A proline in a surface loop, next to a helix bearing serine, threonine and methionine side chains, marks this site on an mRNA interferase from Bacillota. A 64-residue minibinder lies against it with two helices. All structures and binding effects described here come from computation, not measurement.

Target sequence: MIENQIEKREEKVRILRGDLYYADLTPVIGCEQGGVRPVLIIQNDTGNRHSPTVIVAAVTSQLGKHALPTHVLLASNDYGLKDHSVVLLEQIRTIDRSRLREYIGHLDRMIMKSVDTAVSISLGLVPS

Starting binder: SMMKRFLERSVRFLREAKQILQRKYDRAEAEGSKKAKEYMKVLKLMMENVQIQIDILQKKIAKL

Backbone model:
């Protein structure tokens, strides 16, 4: 039975689907979202435990004028973000875990249903 | 069909999410502070975004 005293060095060992982290997305090309910015972990937790990579969606504080079905708005009040933000489920990347920086927060189950829908629409899993 | 049932379940979850956002909106309205009023604006945008998703899924359901 492992003591909780080692947790401080290992707090960030468990990456979970629904976590927000800062991540370095550099380099990018064109309209891709780059730089050190928040990302949402969308990879399943089996992958998060066992893979050297994670699948993320970029997050921006630039709120658009029109709601898009592949975007998920996040109130900074609820999730540890500095600014109100948008998750861009059309800007999905697989990145090495070493690109992850500081933990920000975790999305509740309710908002993750909107994320699931946005991913499905973005990837054509809800065909027209 | 399995697809129709899956989409119908997704719509139910999204409606529940919208209800939760509405309850947060109502609590912020009762609080009435400047910070609460800013939060209400974002919550309304979040509910509108969820509604767009619902509408898309319902159009697909109607075609099945």
């Amino acid at each position: 039975m492992i003591e909780n005293q080692i947790e401080k060095r290992e707090e960030k060992v468990r990456i979970l689907r629904g976590d927000l982290y800062y991540a370095d997305l550099t380099p990018v090309i064109g309209c891709e979202q780059g730089g050190v910015r928040p990302v949402l972990i969308i990879q399943n937790d089996t992958g998060n435990r066992h893979s050297p990579t994670v699948i993320v969606a970029a997050v921006t504080s630039q709120l658009g004028k029109h709601a898009l079905p592949t975007h998920v708005l996040l109130a900074s009040n609820d999730y540890g973000l500095k600014d109100h933000s948008v998750v861009l489920l059309e800007q999905i990347r697989t990145i090495d875990r070493s690109r992850l920086r500081e933990y920000i927060g975790h999305l509740d189950r309710m908002i993750m249903k909107s994320v699931d829908t946005a991913v499905s629409i973005s990837l054509g899993l809800v065909p027209s | 069909s399995m697809m129709k049932r899956f989409l119908e379940r997704s719509v139910r979850f999204l409606r529940e999410a919208k209800q939760i956002l509405q309850r947060k909106y109502d609590r912020a309205e009762a609080e009435g502070s400047k910070k609460a009023k800013e939060y209400m604006k974002v919550l309304k945008l979040m509910m509108e975004n969820v509604q767009i998703q619902i509408d898309i899924l319902q159009k697909k359901i109607a075609k099945l």

Each candidate is built on the reference, the best design so far, and compared with it.

The first candidate changes isoleucine 52 to valine and glutamine 53 to methionine on the binder's second helix. The isoleucine rests on target Ala67 and Pro69. The glutamine lies against target Pro69, Ser114 and Thr117, hydrogen bonding to the backbone of the first two and to the serine side chain. These mutations render the binder far less potent in predicted binding. Valine loses Ala67, while methionine loses Pro69 and the hydrogen bonds, so either could contribute.

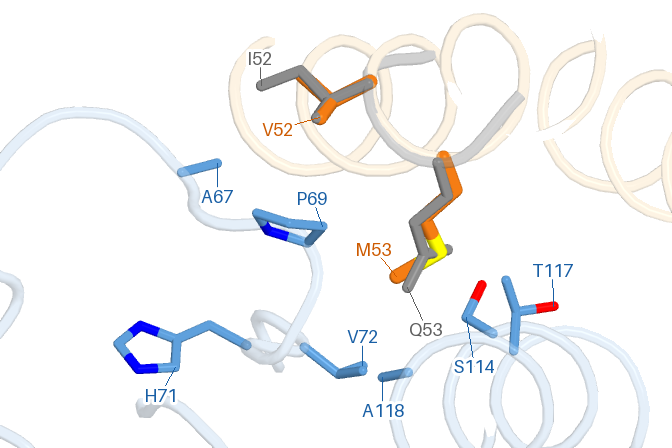
Isoleucine 52 to valine and glutamine 53 to methionine, with old side chains gray, new ones orange, and target residues including Ala67, Pro69 and Ser114 blue. Here and below, any dashes link polar atoms that lie close in one sampled model; the description keeps to bonds found in a majority of the models.

Arginine 9 to glutamate comes paired with glutamine 53 to valine. The arginine, on the first helix, has no lasting target contact, whereas the glutamine links the target's loop and helix. With both included, the binder is expected to fall far short of the reference. Glutamate also finds no partner, and valine reaches only target Pro69. The missing hydrogen bonds are the likelier cause, though the charge reversal is not tested alone.

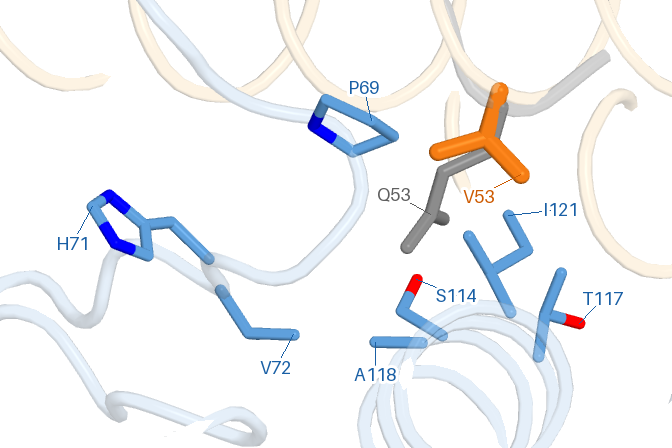
Glutamine 53 to valine, with target Pro69, Ser114 and Thr117.

Next come isoleucine 20 to valine and tyrosine 39 to serine. The first-helix isoleucine touches target Met110, and the second-helix tyrosine covers target Ala75, Asn77 and Asp78, hydrogen bonding to the aspartate. The modelled variant associates far less readily than the reference. Valine keeps Met110 but serine makes no steady contact, which points toward the loss of the tyrosine's reach and hydrogen bond.

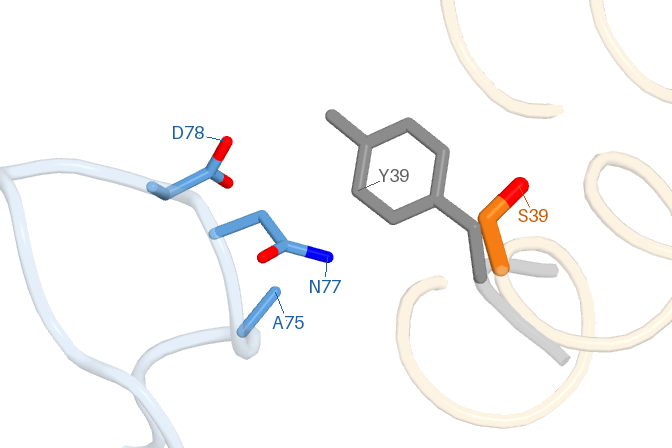
Tyrosine 39 to serine, with target Ala75, Asn77 and Asp78.

Glutamine 53 to methionine now appears alone, replacing the amide that bonds to target Pro69 and Ser114. Set against the reference, this variant is predicted to bind far more weakly. Methionine meets target Ser114 and Thr117 without hydrogen bonds, and binder Leu14 slips off Ser114. This mutation is damaging even without the change at 52, suggesting that similar length cannot stand in for a polar tip.

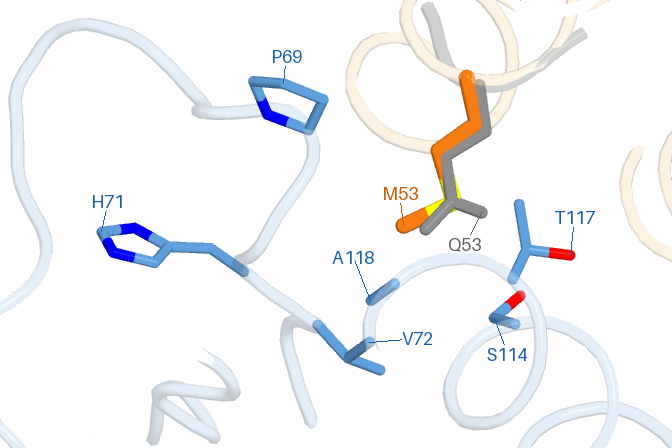
Glutamine 53 to methionine, with target Pro69, Ser114 and Thr117.

Leucine 21 to valine shortens a first-helix side chain that leans on target Met110. In the computed complex, it binds about as favorably as the reference, which is retained. Valine loses the contact, but binder Glu16 now touches Met110, perhaps making up the difference.

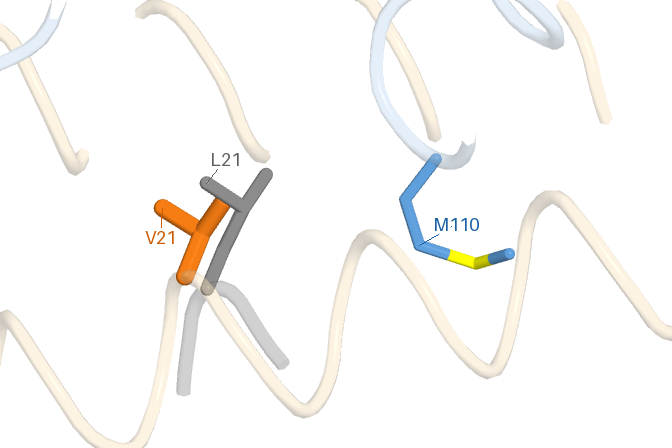
Leucine 21 to valine, with target Met110.

Another candidate combines lysine 24 to arginine with glutamine 53 to valine. The lysine forms a salt bridge from the first helix to target Asp78, and the glutamine bonds to target Pro69 and Ser114. The pair leaves predicted binding far weaker. The binder cannot be placed reliably, so no new contacts can be read. Since arginine keeps the positive charge, suspicion falls mainly on the loss of glutamine.

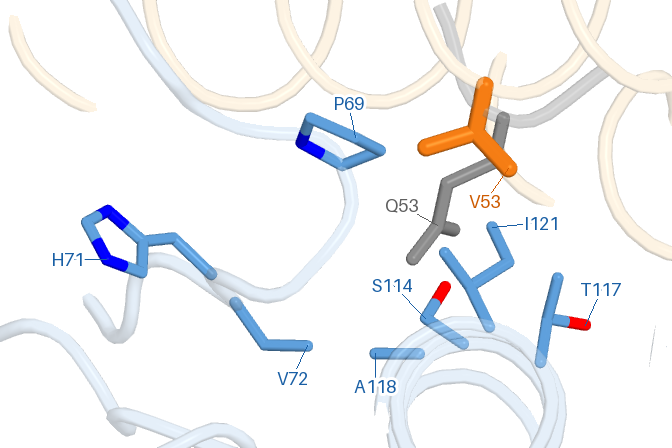
Glutamine 53 to valine, near target Pro69, Ser114 and Ile121.

Valine 50 to glutamine alters a second-helix residue that only grazes target Ser114. As long as it is included, the binder is expected to underperform the reference. Glutamine brushes target Ile111 and Ser114, and these faint contacts do not explain the decline.

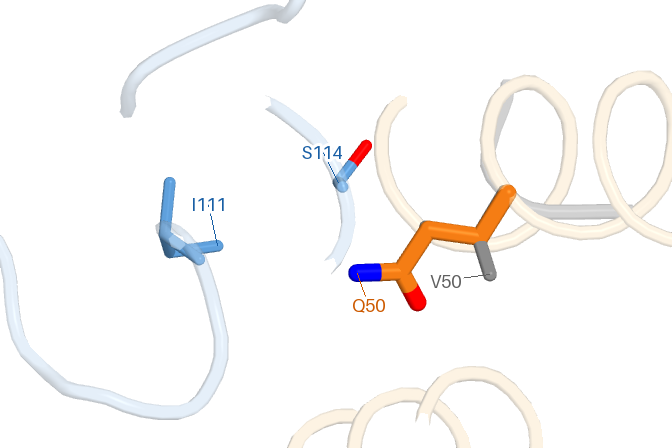
Valine 50 to glutamine, with target Ile111 and Ser114.

Glutamine 53 to glycine removes the side chain lying among target Pro69, Ser114 and Thr117. This variant is predicted to associate far less readily than the reference, and its placement is uncertain. Glycine may loosen the helix, but the missing amide is the explanation it shares with methionine and valine.

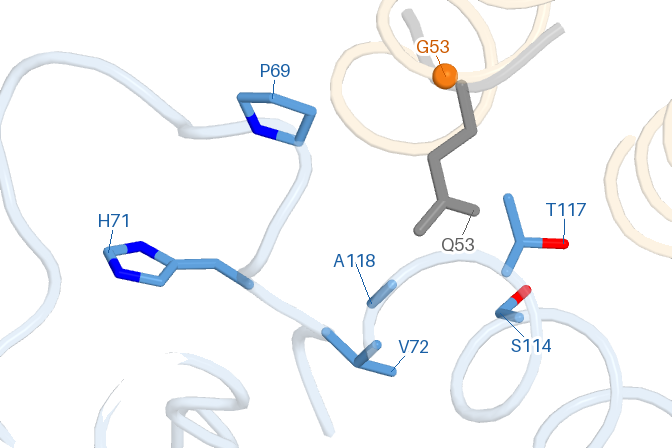
Glutamine 53 to glycine, with target Pro69, Ser114 and Thr117.

Leucine 14 to methionine and isoleucine 56 to leucine alter one residue on each helix. Leucine 14 sits on target Ser114 and Thr117, and isoleucine 56 on target Pro69 and Ile121. In the modelled complex, the variant binds far less favorably than the reference. Both positions keep their partners and methionine adds target Lys113, so the contacts offer no explanation, and neither mutation can be singled out.

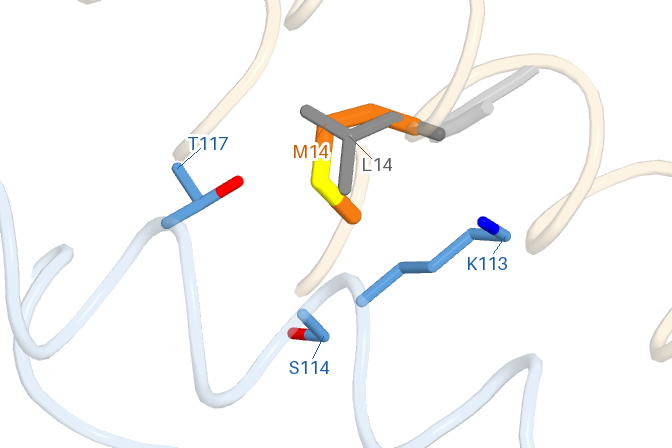
Leucine 14 to methionine, with target Lys113, Ser114 and Thr117.

Tyrosine 39 to glutamate and glutamine 53 to leucine replace the hydrogen-bonding partner of target Asp78 and that of target Pro69 and Ser114. Compared with the reference, computed binding is far weaker. No dependable arrangement of the complex emerges. Glutamate may repel Asp78, and leucine lacks an amide, but their effects cannot be separated.

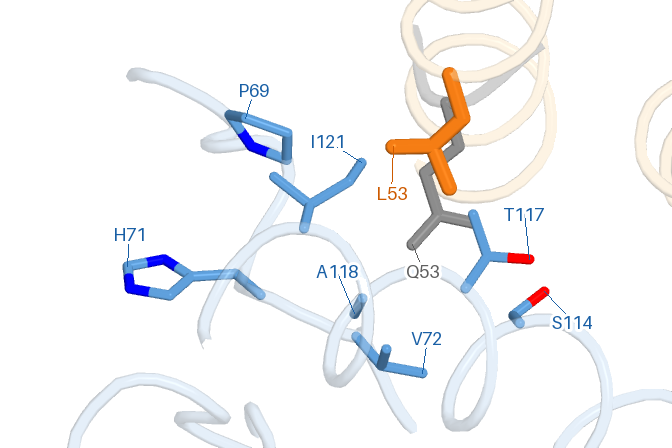
Glutamine 53 to leucine, with target Pro69, Ser114 and Thr117.

Serine 10 to leucine and isoleucine 20 to phenylalanine both fall on the first helix. The serine has no stable partner, and the isoleucine touches target Met110. Together they render the binder more potent in predicted binding, and both are carried into the new reference. Phenylalanine spreads across target Asp108, Met110 and Ile111, while leucine only skims target Thr117. Binder Leu21 also gains target Ile111, and binder Met3 gains target Pro127. The ring's wider coverage is a plausible reason, although leucine may help by favoring a helix.

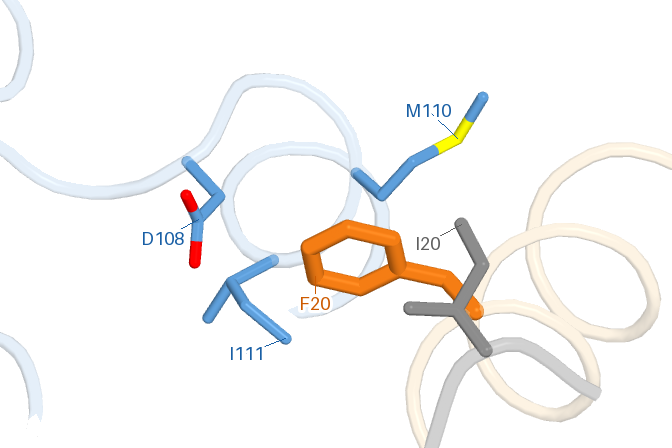
Isoleucine 20 to phenylalanine, with target Asp108, Met110 and Ile111.

Phenylalanine 20 to glutamate puts a charge where the ring covers target Asp108, Met110 and Ile111. With this mutation, the binder is expected to trail the reference by a wide margin. Glutamate holds no steady contact, binder Leu21 loses target Ile111, and binder Leu7 loses target Val126. A carboxylate probably suits neither the nonpolar patch nor the neighboring aspartate.

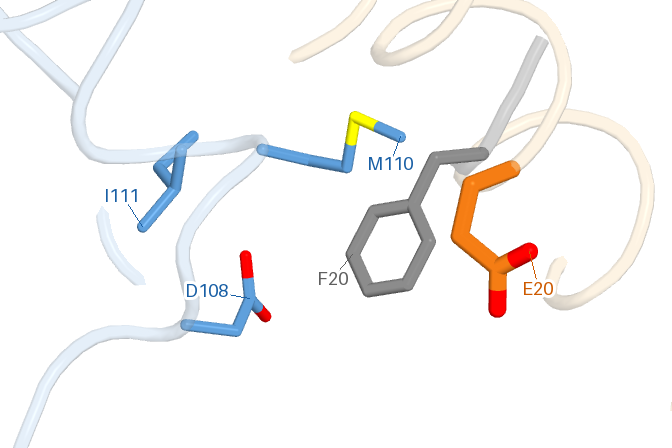
Phenylalanine 20 to glutamate, with target Asp108, Met110 and Ile111.

Valine 42 to asparagine changes a second-helix residue nestled against target Leu73, Ala75 and His84. The variant is computed to associate far less readily than the reference. Its position on the target is unresolved, but burying a polar amide against this largely nonpolar surface is likely to be costly.

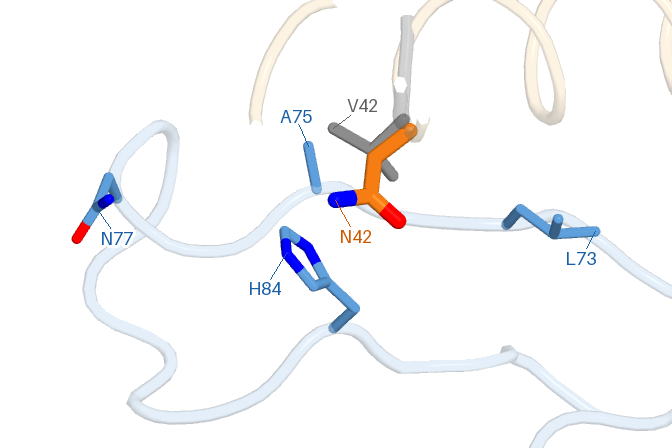
Valine 42 to asparagine, with target Leu73, Ala75 and His84.

Isoleucine 56 to tyrosine enlarges a side chain that, in the current reference, rests only on target Pro69. Set against that design, the variant is predicted to bind more tightly, and it becomes the reference. Tyrosine spans target Pro69 and Ile121, and binder Met46 gains target Ala75, although binder Lys60 gives up its contact and backbone hydrogen bond with target Pro127. The ring probably fills the space between loop and helix more fully.

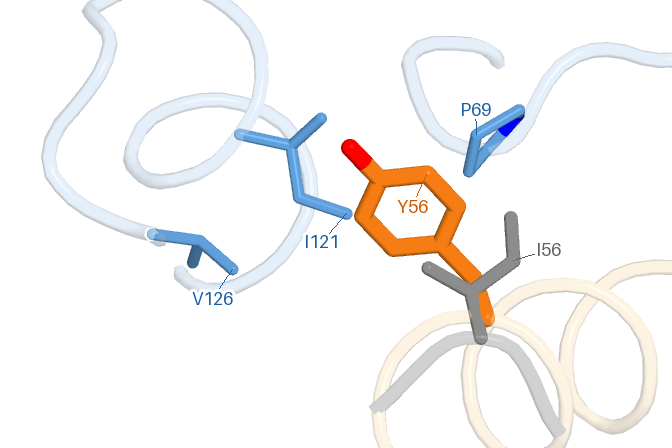
Isoleucine 56 to tyrosine, with target Pro69, Ile121 and Val126.

Asparagine 49 to tryptophan replaces a second-helix residue now in only glancing contact with target Ala67 and Leu73. In the modelled complex, it binds about as favorably as the reference and is not carried forward. Tryptophan reaches target Ala67, His71, Val72, Leu73 and Val86. The added contact brings no evident benefit, possibly because accommodating so large a ring has its own cost.

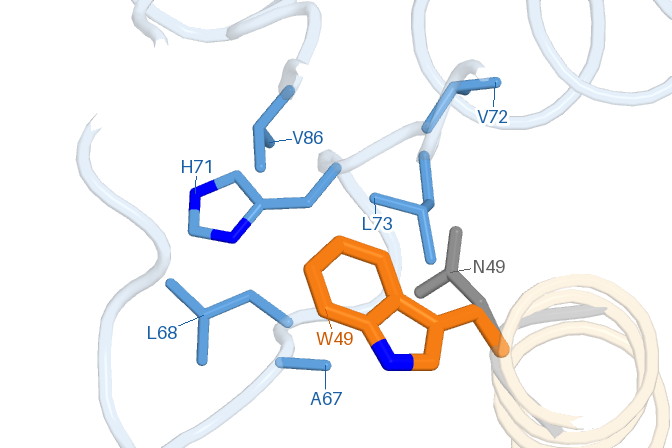
Asparagine 49 to tryptophan, with target Ala67, His71, Val72, Leu73 and Val86.

Tyrosine 39 to asparagine is joined by valine 42 to glutamine. The tyrosine lies over target Ala75, Asn77 and Asp78, and the valine against target Leu73, Ala75 and His84. These mutations make predicted binding far weaker than that of the reference. Asparagine scarcely reaches the tyrosine's partners and loses the bond to Asp78. Glutamine gains a hydrogen bond to the backbone of target Ser76 but leaves Leu73, which binder Asn49 now touches. The new bond apparently cannot repay what the two positions lose.

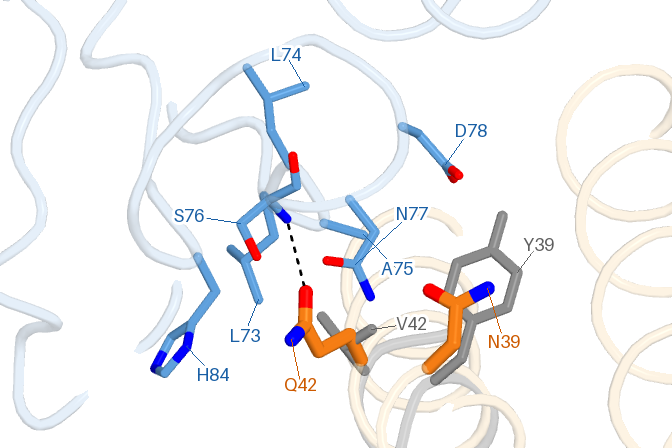
Tyrosine 39 to asparagine and valine 42 to glutamine, with target Leu73, Ala75, Ser76, Asp78 and His84.

The best design of the series carries serine 10 to leucine, isoleucine 20 to phenylalanine and isoleucine 56 to tyrosine. It ranks far above the start in predicted binding, and its interface is modelled with confidence.

Final binder: SMMKRFLERLVRFLREAKQFLQRKYDRAEAEGSKKAKEYMKVLKLMMENVQIQIDYLQKKIAKL

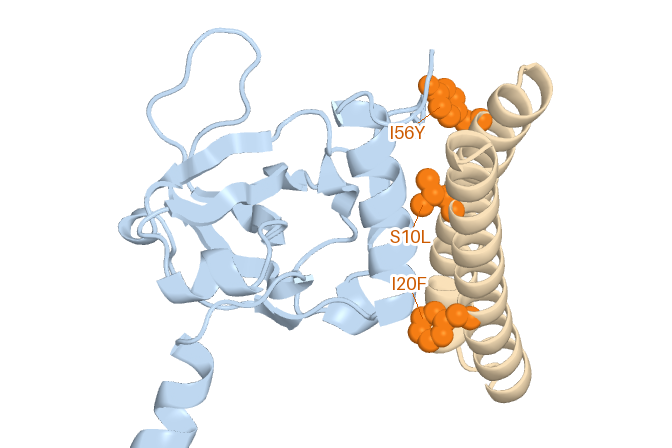
The whole final complex, with the target pale blue, the binder pale orange, and binder Leu10, Phe20 and Tyr56 as orange spheres.

For this target, the predictions favor a polar anchor flanked by nonpolar packing. The anchor is binder Gln53, hydrogen bonded to target Pro69 and Ser114, and every candidate that replaces it fares far worse. Aromatic rings are favored on either side, with binder Phe20 over target Met110 and Ile111, and binder Tyr56 across target Pro69 and Ile121. Along the target stretch from Leu73 to Asp78, the predictions favor a small nonpolar residue such as valine at binder position 42. They also favor tyrosine at 39, though that evidence comes only from paired mutations.

Binder positions 21 and 49 tolerate the substitutions tried. The predictions argue against an acid at 20, an amide at 42, glutamine at 50, and methionine at 14 combined with leucine at 56. They also caution against adding bulk just to touch more of the target, since extra contact alone need not improve modelled binding.